Scientist: The target is a Roadblock/LAMTOR2 domain-containing protein from Gammaproteobacteria.

Target sequence: MTESFNQVFSDIESKLKHVKVLNLTTADGFPLFTQCIDGFDIETDKLSAVTSSLTALSKAAAKQLLTSQFESTCIETDKGLLYMIQTNYQDKQCILSMLSGDKPNLAQIRYFMNKLAKYIETATLSADK

Starting minibinder: NLFGDAKSEPSRQLFLALMKARRTVIPIFKFQNDEEGEDLEEEIKYYQRVLKRTEQVFDRLFN

Folding the sequences together gives this model.
Amino acid sequence: MTESFNQVFSDIESKLKHVKVLNLTTADGFPLFTQCIDGFDIETDKLSAVTSSLTALSKAAAKQLLTSQFESTCIETDKGLLYMIQTNYQDKQCILSMLSGDKPNLAQIRYFMNKLAKYIETATLSADK
Amino acid sequence: NLFGDAKSEPSRQLFLALMKARRTVIPIFKFQNDEEGEDLEEEIKYYQRVLKRTEQVFDRLFN
Repeated sequence: MTESFNQVFSDIESKLKHVKVLNLTTADGFPLFTQCIDGFDIETDKLSAVTSSLTALSKAAAKQLLTSQFESTCIETDKGLLYMIQTNYQDKQCILSMLSGDKPNLAQIRYFMNKLAKYIETATLSADK
Repeated sequence: NLFGDAKSEPSRQLFLALMKARRTVIPIFKFQNDEEGEDLEEEIKYYQRVLKRTEQVFDRLFN
């Protein structure tokens, strides 16, 4: 079954208030799908390069300091939150990332992003609206 | 607009920091692979690919 990434974004936006961007990128930094709120202009190569670089550094830290596999990381500020989680899409390692606006609820974001990451592992996605 | 100008000086400095940080990680894994006997060849290749991609985006945005 094919689901549009726009519908995936709409579903998570309905549950998490203040979601600005949802992005799926290969682990090595090539964008696959991006959706953002209306009127929001985003440079997708910047987003994919930054999130892949941060997760690669986080993977290195997890191995060196915890001898364990990276799962997720976030950057939390009083103006918003960037959440990044490891997943797979069509057997390729990918990073699912979300940018949230003011006063994020990290517990809810973690919960729904974990569910979405698991869904993506068996999904077929399209860029259609 | 929270993402601002992707070609701004702050954005340029972010990319420079990410590339510098990645260049320091690769030798650590190479030492572990070469001197400590861990099989890290695939990890090293992965980190090199991400660095190369980051450099390509940097060149496109700032050159």

All structures and binding outcomes here are computed, not measured.

The first variant is Ala6→Pro + Ala21→Gly, in the binder's opening loop and first helix. What happens?

Colleague: Predicted binding is reduced. Neither design docks convincingly, so contacts cannot say why.

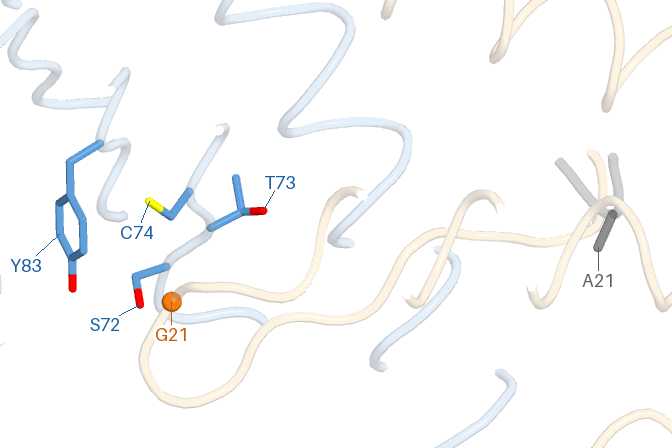
Ala21→Gly near target Ser72, Thr73, Cys74 and Tyr83, with the parent overlaid on the new pose, the old side chain gray, the new orange and the target blue. Dashes in these pictures mark polar contacts in a single prediction; a bond that most other predictions lack is treated as absent in the text.

Scientist: What about Phe15→Val + Gln32→Leu in the first helix + Arg49→Val in the second? None has known contacts.

Colleague: That is a poorer predicted binder, and its placement remains too uncertain to interpret.

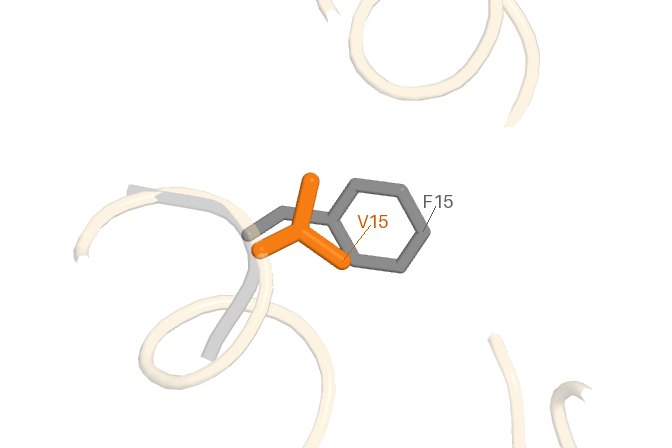
Phe15→Val, with the parent overlaid on the new pose and no target residue close enough to draw.

Scientist: And Ala6→Asp + Ser11→Ala + Phe15→Tyr, again without known contacts?

Colleague: Predicted binding is weaker, still with no reliable docking. The starting design remains the parent.

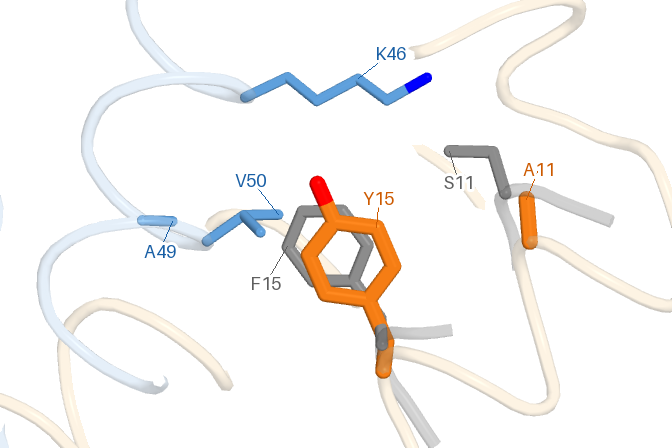
Phe15→Tyr and Ser11→Ala, with target Lys46, Ala49 and Val50.

Scientist: Next is Phe3→Leu + Arg22→Leu + Tyr46→Phe, spanning the unplaced parent's loop and both helices.

Colleague: Predicted binding is greatly improved, and this becomes the parent. Leu3 grazes the target's Ile42, Lys46 and Leu47, Leu22 rests against its Leu57, and Phe46 meets its Ala27, Asp28 and Ala56. Shedding a charge and a hydroxyl probably suits this largely nonpolar surface, though no edit earns sole credit.

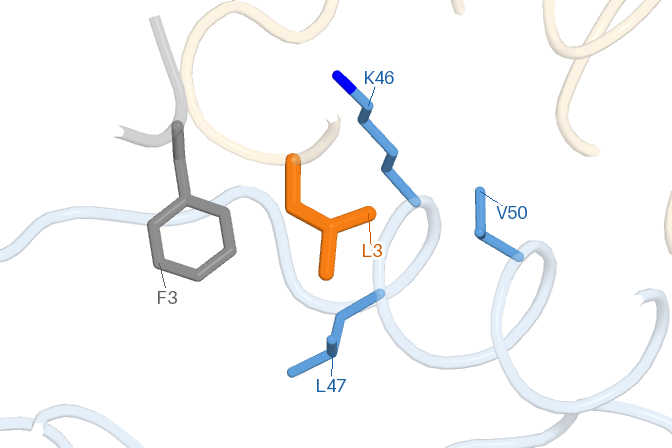
Phe3→Leu beside target Lys46, Leu47 and Val50, with the parent overlaid on the new pose.

Scientist: How about Phe29→Tyr + Leu61→Phe? Phe29, in the first helix, touches target Ala60 and Lys63; Leu61, in the second, touches target Glu43.

Colleague: It is a better predicted binder, so both edits carry forward. Tyr29 keeps the same partners. Phe61 adds the target's Lys46, as do binder Val57 and Phe62, while binder Ala6 and Ser11 each lose a contact. Enclosing that lysine's long carbon chain may help.

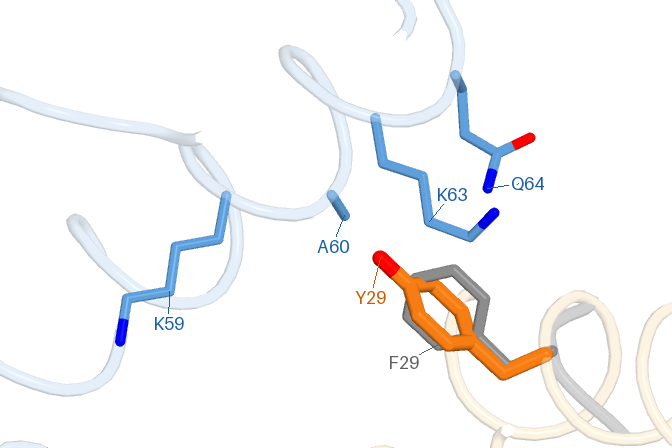
Phe29→Tyr with target Lys59, Ala60, Lys63 and Gln64.

Scientist: In the loop, Asp5 has a backbone hydrogen bond to target Lys46, which Ala6 only brushes. What does Asp5→Asn + Ala6→Pro do?

Colleague: Predicted binding is essentially unchanged, and the parent stays. Both new residues skim that lysine, so the lost hydrogen bond seems either minor or offset.

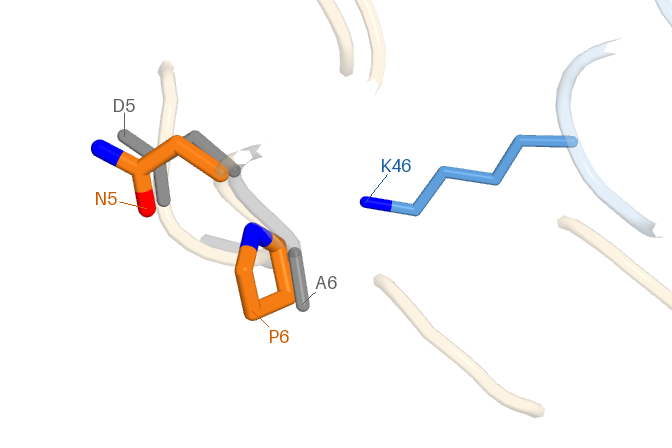
Asp5→Asn and Ala6→Pro beside target Lys46.

Scientist: Consider Asn1→Phe + Phe15→Gly. Asn1 hydrogen-bonds to the backbone of target Asp41, and Phe15 lies against target Lys46, Ala49 and Val50.

Colleague: By the model, it is far less likely to bind. Phe1 only grazes target Lys46, Gly15 holds nothing steadily, and binder Leu3 and Asp5 lose their backbone bonds to the lysine. Removing the ring at 15 probably leaves a gap, and glycine may loosen the helix.

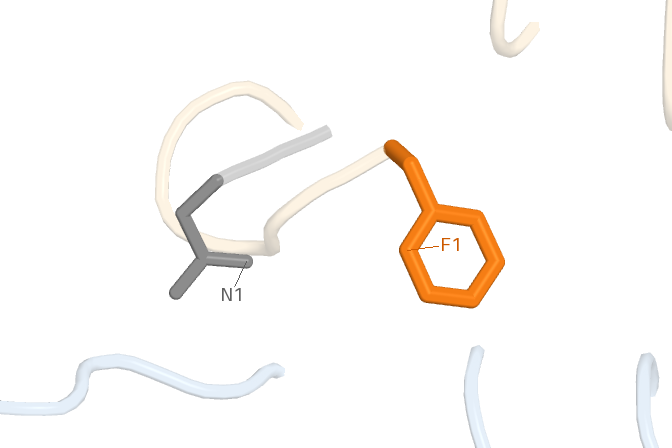
Asn1→Phe, with the parent overlaid on the new pose and no target residue close enough to draw.

Scientist: And Gly4→Trp + Phe46→Leu? Gly4 lightly touches target Asp41, Ile42 and Glu43; Phe46 contacts target Ala27, Asp28 and Ala56.

Colleague: Predicted binding is much weaker. Trp4 settles on the target's Ile42, Lys46 and Leu47, while binder Leu3 loses Ile42 and Leu47. Leu46 no longer reaches target Ala56. Tryptophan may displace its neighbor, and leucine may underfill the ring's site.

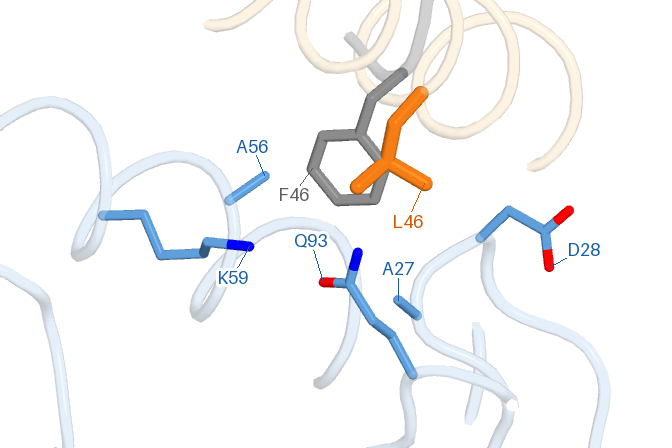
Phe46→Leu with target Ala27, Asp28, Ala56 and Lys59.

Scientist: What about Leu2→Gln + Phe46→Tyr + Arg53→Gly? Leu2 brushes target Lys46, and Phe46 sits as before. Arg53, in the second helix, forms a salt bridge with target Asp45, hydrogen-bonds to its Ser48 and Gly29 backbone, and touches its Phe30.

Colleague: Predicted binding is sharply reduced. Gln2 makes no lasting contact, Tyr46 trades target Asp28 for Lys59, and Gly53 merely grazes Asp28. Losing the arginine's polar network is a plausible cause, but the tyrosine could contribute.

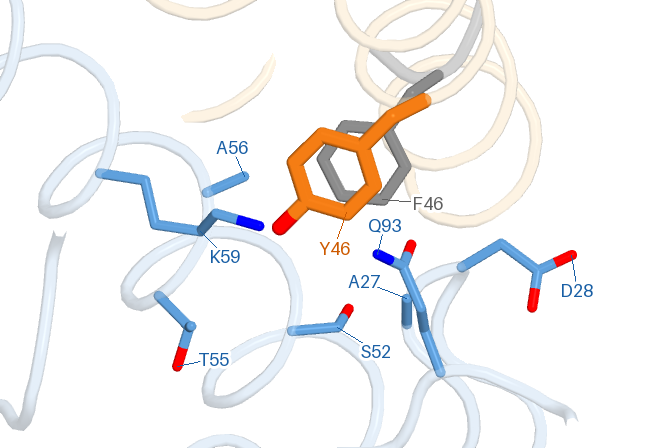
Phe46→Tyr with target Ala27, Asp28, Ala56 and Lys59.

Scientist: Now Ala6→Pro + Ala21→Gly on the current parent. Ala6 skims target Lys46, and Ala21 rests on target Leu57.

Colleague: Predicted binding is stronger, making this the parent. Pro6 still skims the lysine, and Gly21 draws back from Leu57. Binder Val50 gains contact with target Ser53, while binder Thr54 loses its hydrogen bond there. These shifts don't clearly explain the gain. The same pair hurt the starting design's prediction, so context matters.

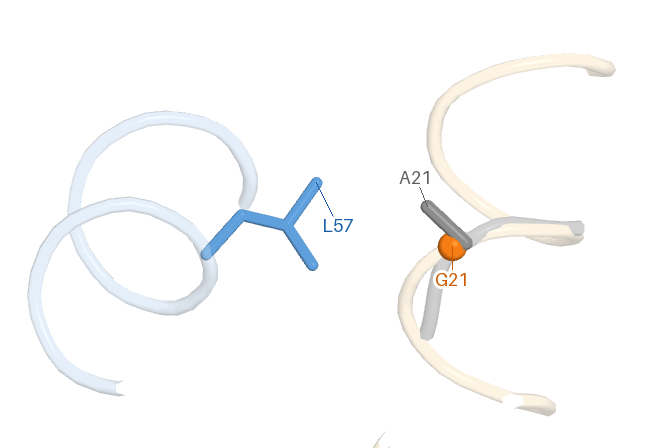
Ala21→Gly beside target Leu57.

Scientist: Take Leu3→Glu + Tyr47→Phe + Phe61→Asn. Leu3 nestles against target Ile42, Lys46 and Leu47. Tyr47, in the second helix, touches target Ala56 and Ala60 and hydrogen-bonds to their backbone. Phe61 covers target Glu43, Asp45 and Lys46.

Colleague: This is a poorer predicted binder. Glu3 shifts to the target's Phe40, Phe47 keeps its packing without the hydrogen bonds, and Asn61 retains only target Lys46. Any of these could matter; a charge seems ill suited to leucine's greasy site.

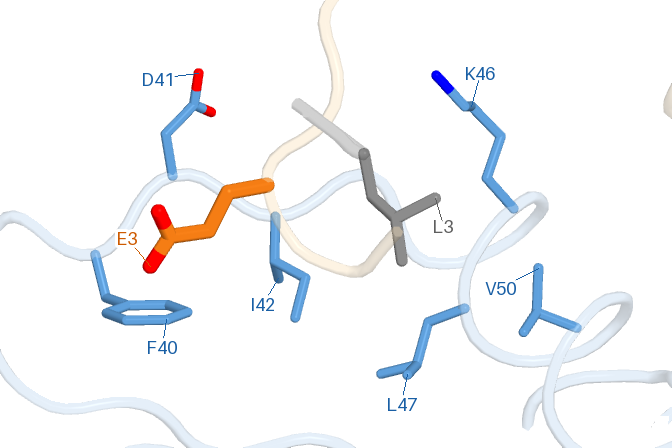
Leu3→Glu with target Phe40, Ile42, Lys46 and Leu47.

Scientist: Phe15→Tyr + Phe46→Tyr adds two hydroxyls, to the rings at target Lys46, Ala49 and Val50 and at target Ala27, Asp28 and Ala56. The result?

Colleague: The model finds binding much less likely. Tyr15 gains a hydrogen bond to the backbone of target Lys46, but binder Asn1, Leu3 and Asp5 each lose one. Tyr46 again swaps target Asp28 for Lys59. The hydroxyls may disturb the fit; neither is tested alone.

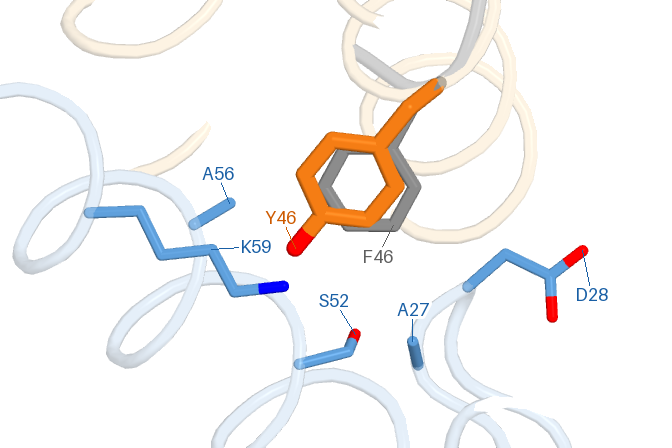
Phe46→Tyr with target Ala27, Asp28, Ser52, Ala56 and Lys59.

Scientist: And Val25→Ile + Phe61→His? Val25, in the first helix, touches target Ala60, and Phe61 spans target Glu43, Asp45 and Lys46.

Colleague: It is a far poorer predicted binder. Ile25 adds target Leu57. His61 hydrogen-bonds to target Glu43 but leaves Asp45, and binder Arg53 loses its bond to target Ser48. Extra bulk at 25 or a smaller, polar ring at 61 might unsettle the packing.

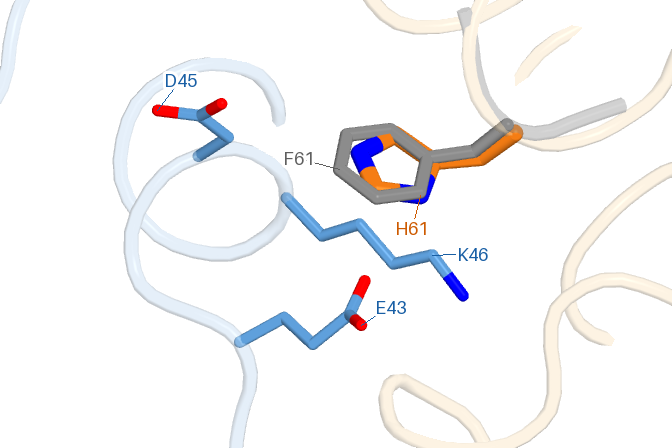
Phe61→His with target Glu43, Asp45 and Lys46.

Scientist: What of Phe15→His + Tyr47→Leu + Arg60→Ser? Phe15 and Tyr47 hold the sites already described, and Arg60 forms a salt bridge with target Asp45.

Colleague: Predicted binding is greatly reduced. His15 keeps only target Lys46, Leu47 just brushes target Ala56, and Ser60 has no stable partner. Losing nonpolar cover, hydrogen bonds and a charge pair together probably accounts for it.

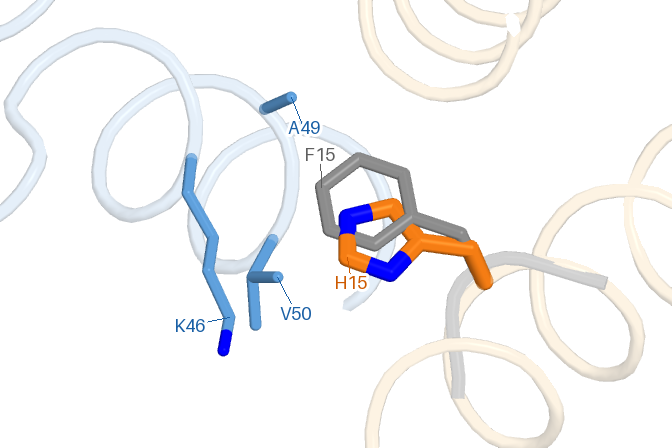
Phe15→His with target Lys46, Ala49 and Val50.

Scientist: How does Leu3→Ala + Arg60→Tyr fare? Besides its packing, Leu3 has a backbone bond to target Lys46; Arg60 pairs with target Asp45.

Colleague: Predicted binding is weaker. Neither replacement holds a steady contact. Alanine is probably too short, and tyrosine lacks the positive charge.

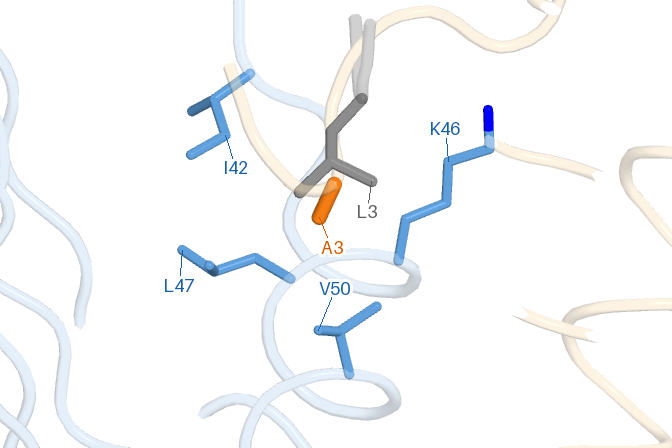
Leu3→Ala with target Ile42, Lys46, Leu47 and Val50.

Scientist: And Leu3→Lys + Glu38→Asp? Leu3 sits as before, and Glu38, between the helices, forms a salt bridge with target Lys63.

Colleague: By the model, it is less likely to bind. Both positions lose their steady contacts. Lysine may be repelled by target Lys46, and aspartate may fall short of Lys63.

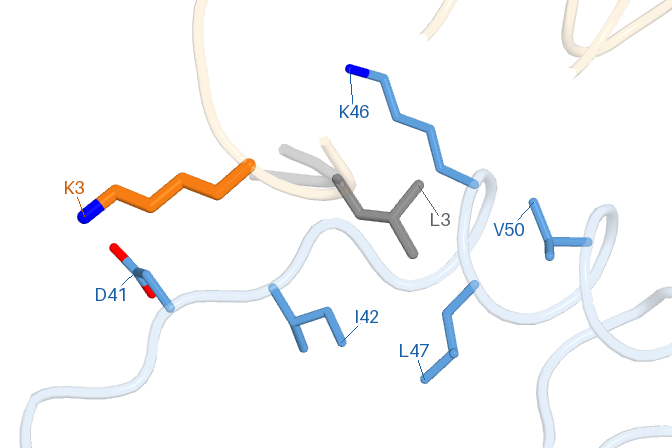
Leu3→Lys with target Asp41, Ile42, Lys46 and Leu47.

Scientist: Which design is best overall?

Colleague: The one carrying Phe3→Leu + Ala6→Pro + Ala21→Gly + Arg22→Leu + Phe29→Tyr + Tyr46→Phe + Leu61→Phe. Its interface is confidently modelled, and its predicted binding is far stronger than the start's.

Final sequence: NLLGDPKSEPSRQLFLALMKGLRTVIPIYKFQNDEEGEDLEEEIKFYQRVLKRTEQVFDRFFN

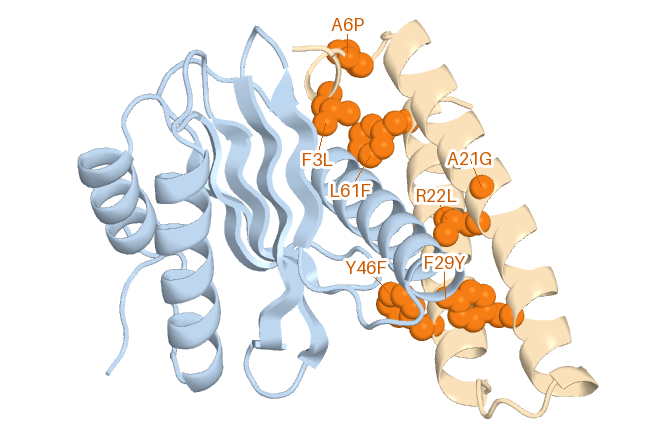
The final complex, with the target pale blue, the binder pale orange and side chains differing from the start as orange spheres.

Scientist: So what does this target want?

Colleague: The predictions favor nonpolar cover along the target's helical face: binder Leu3 at Ile42 and Leu47, Phe15 at Ala49 and Val50, Leu22 at Leu57, Phe46 at Ala27 and Ala56, and Phe61 at Lys46. They also favor polar partners with enough reach: binder Arg53 and Arg60 for target Asp45, Glu38 for target Lys63, and Tyr47 for the backbone of target Ala56 and Ala60.

They disfavor charged or tiny residues at binder position 3, bulk at 4, polar or smaller replacements for those three phenylalanines, and shortened salt-bridge partners. Since the edits all come in groups, each single-position preference remains an inference.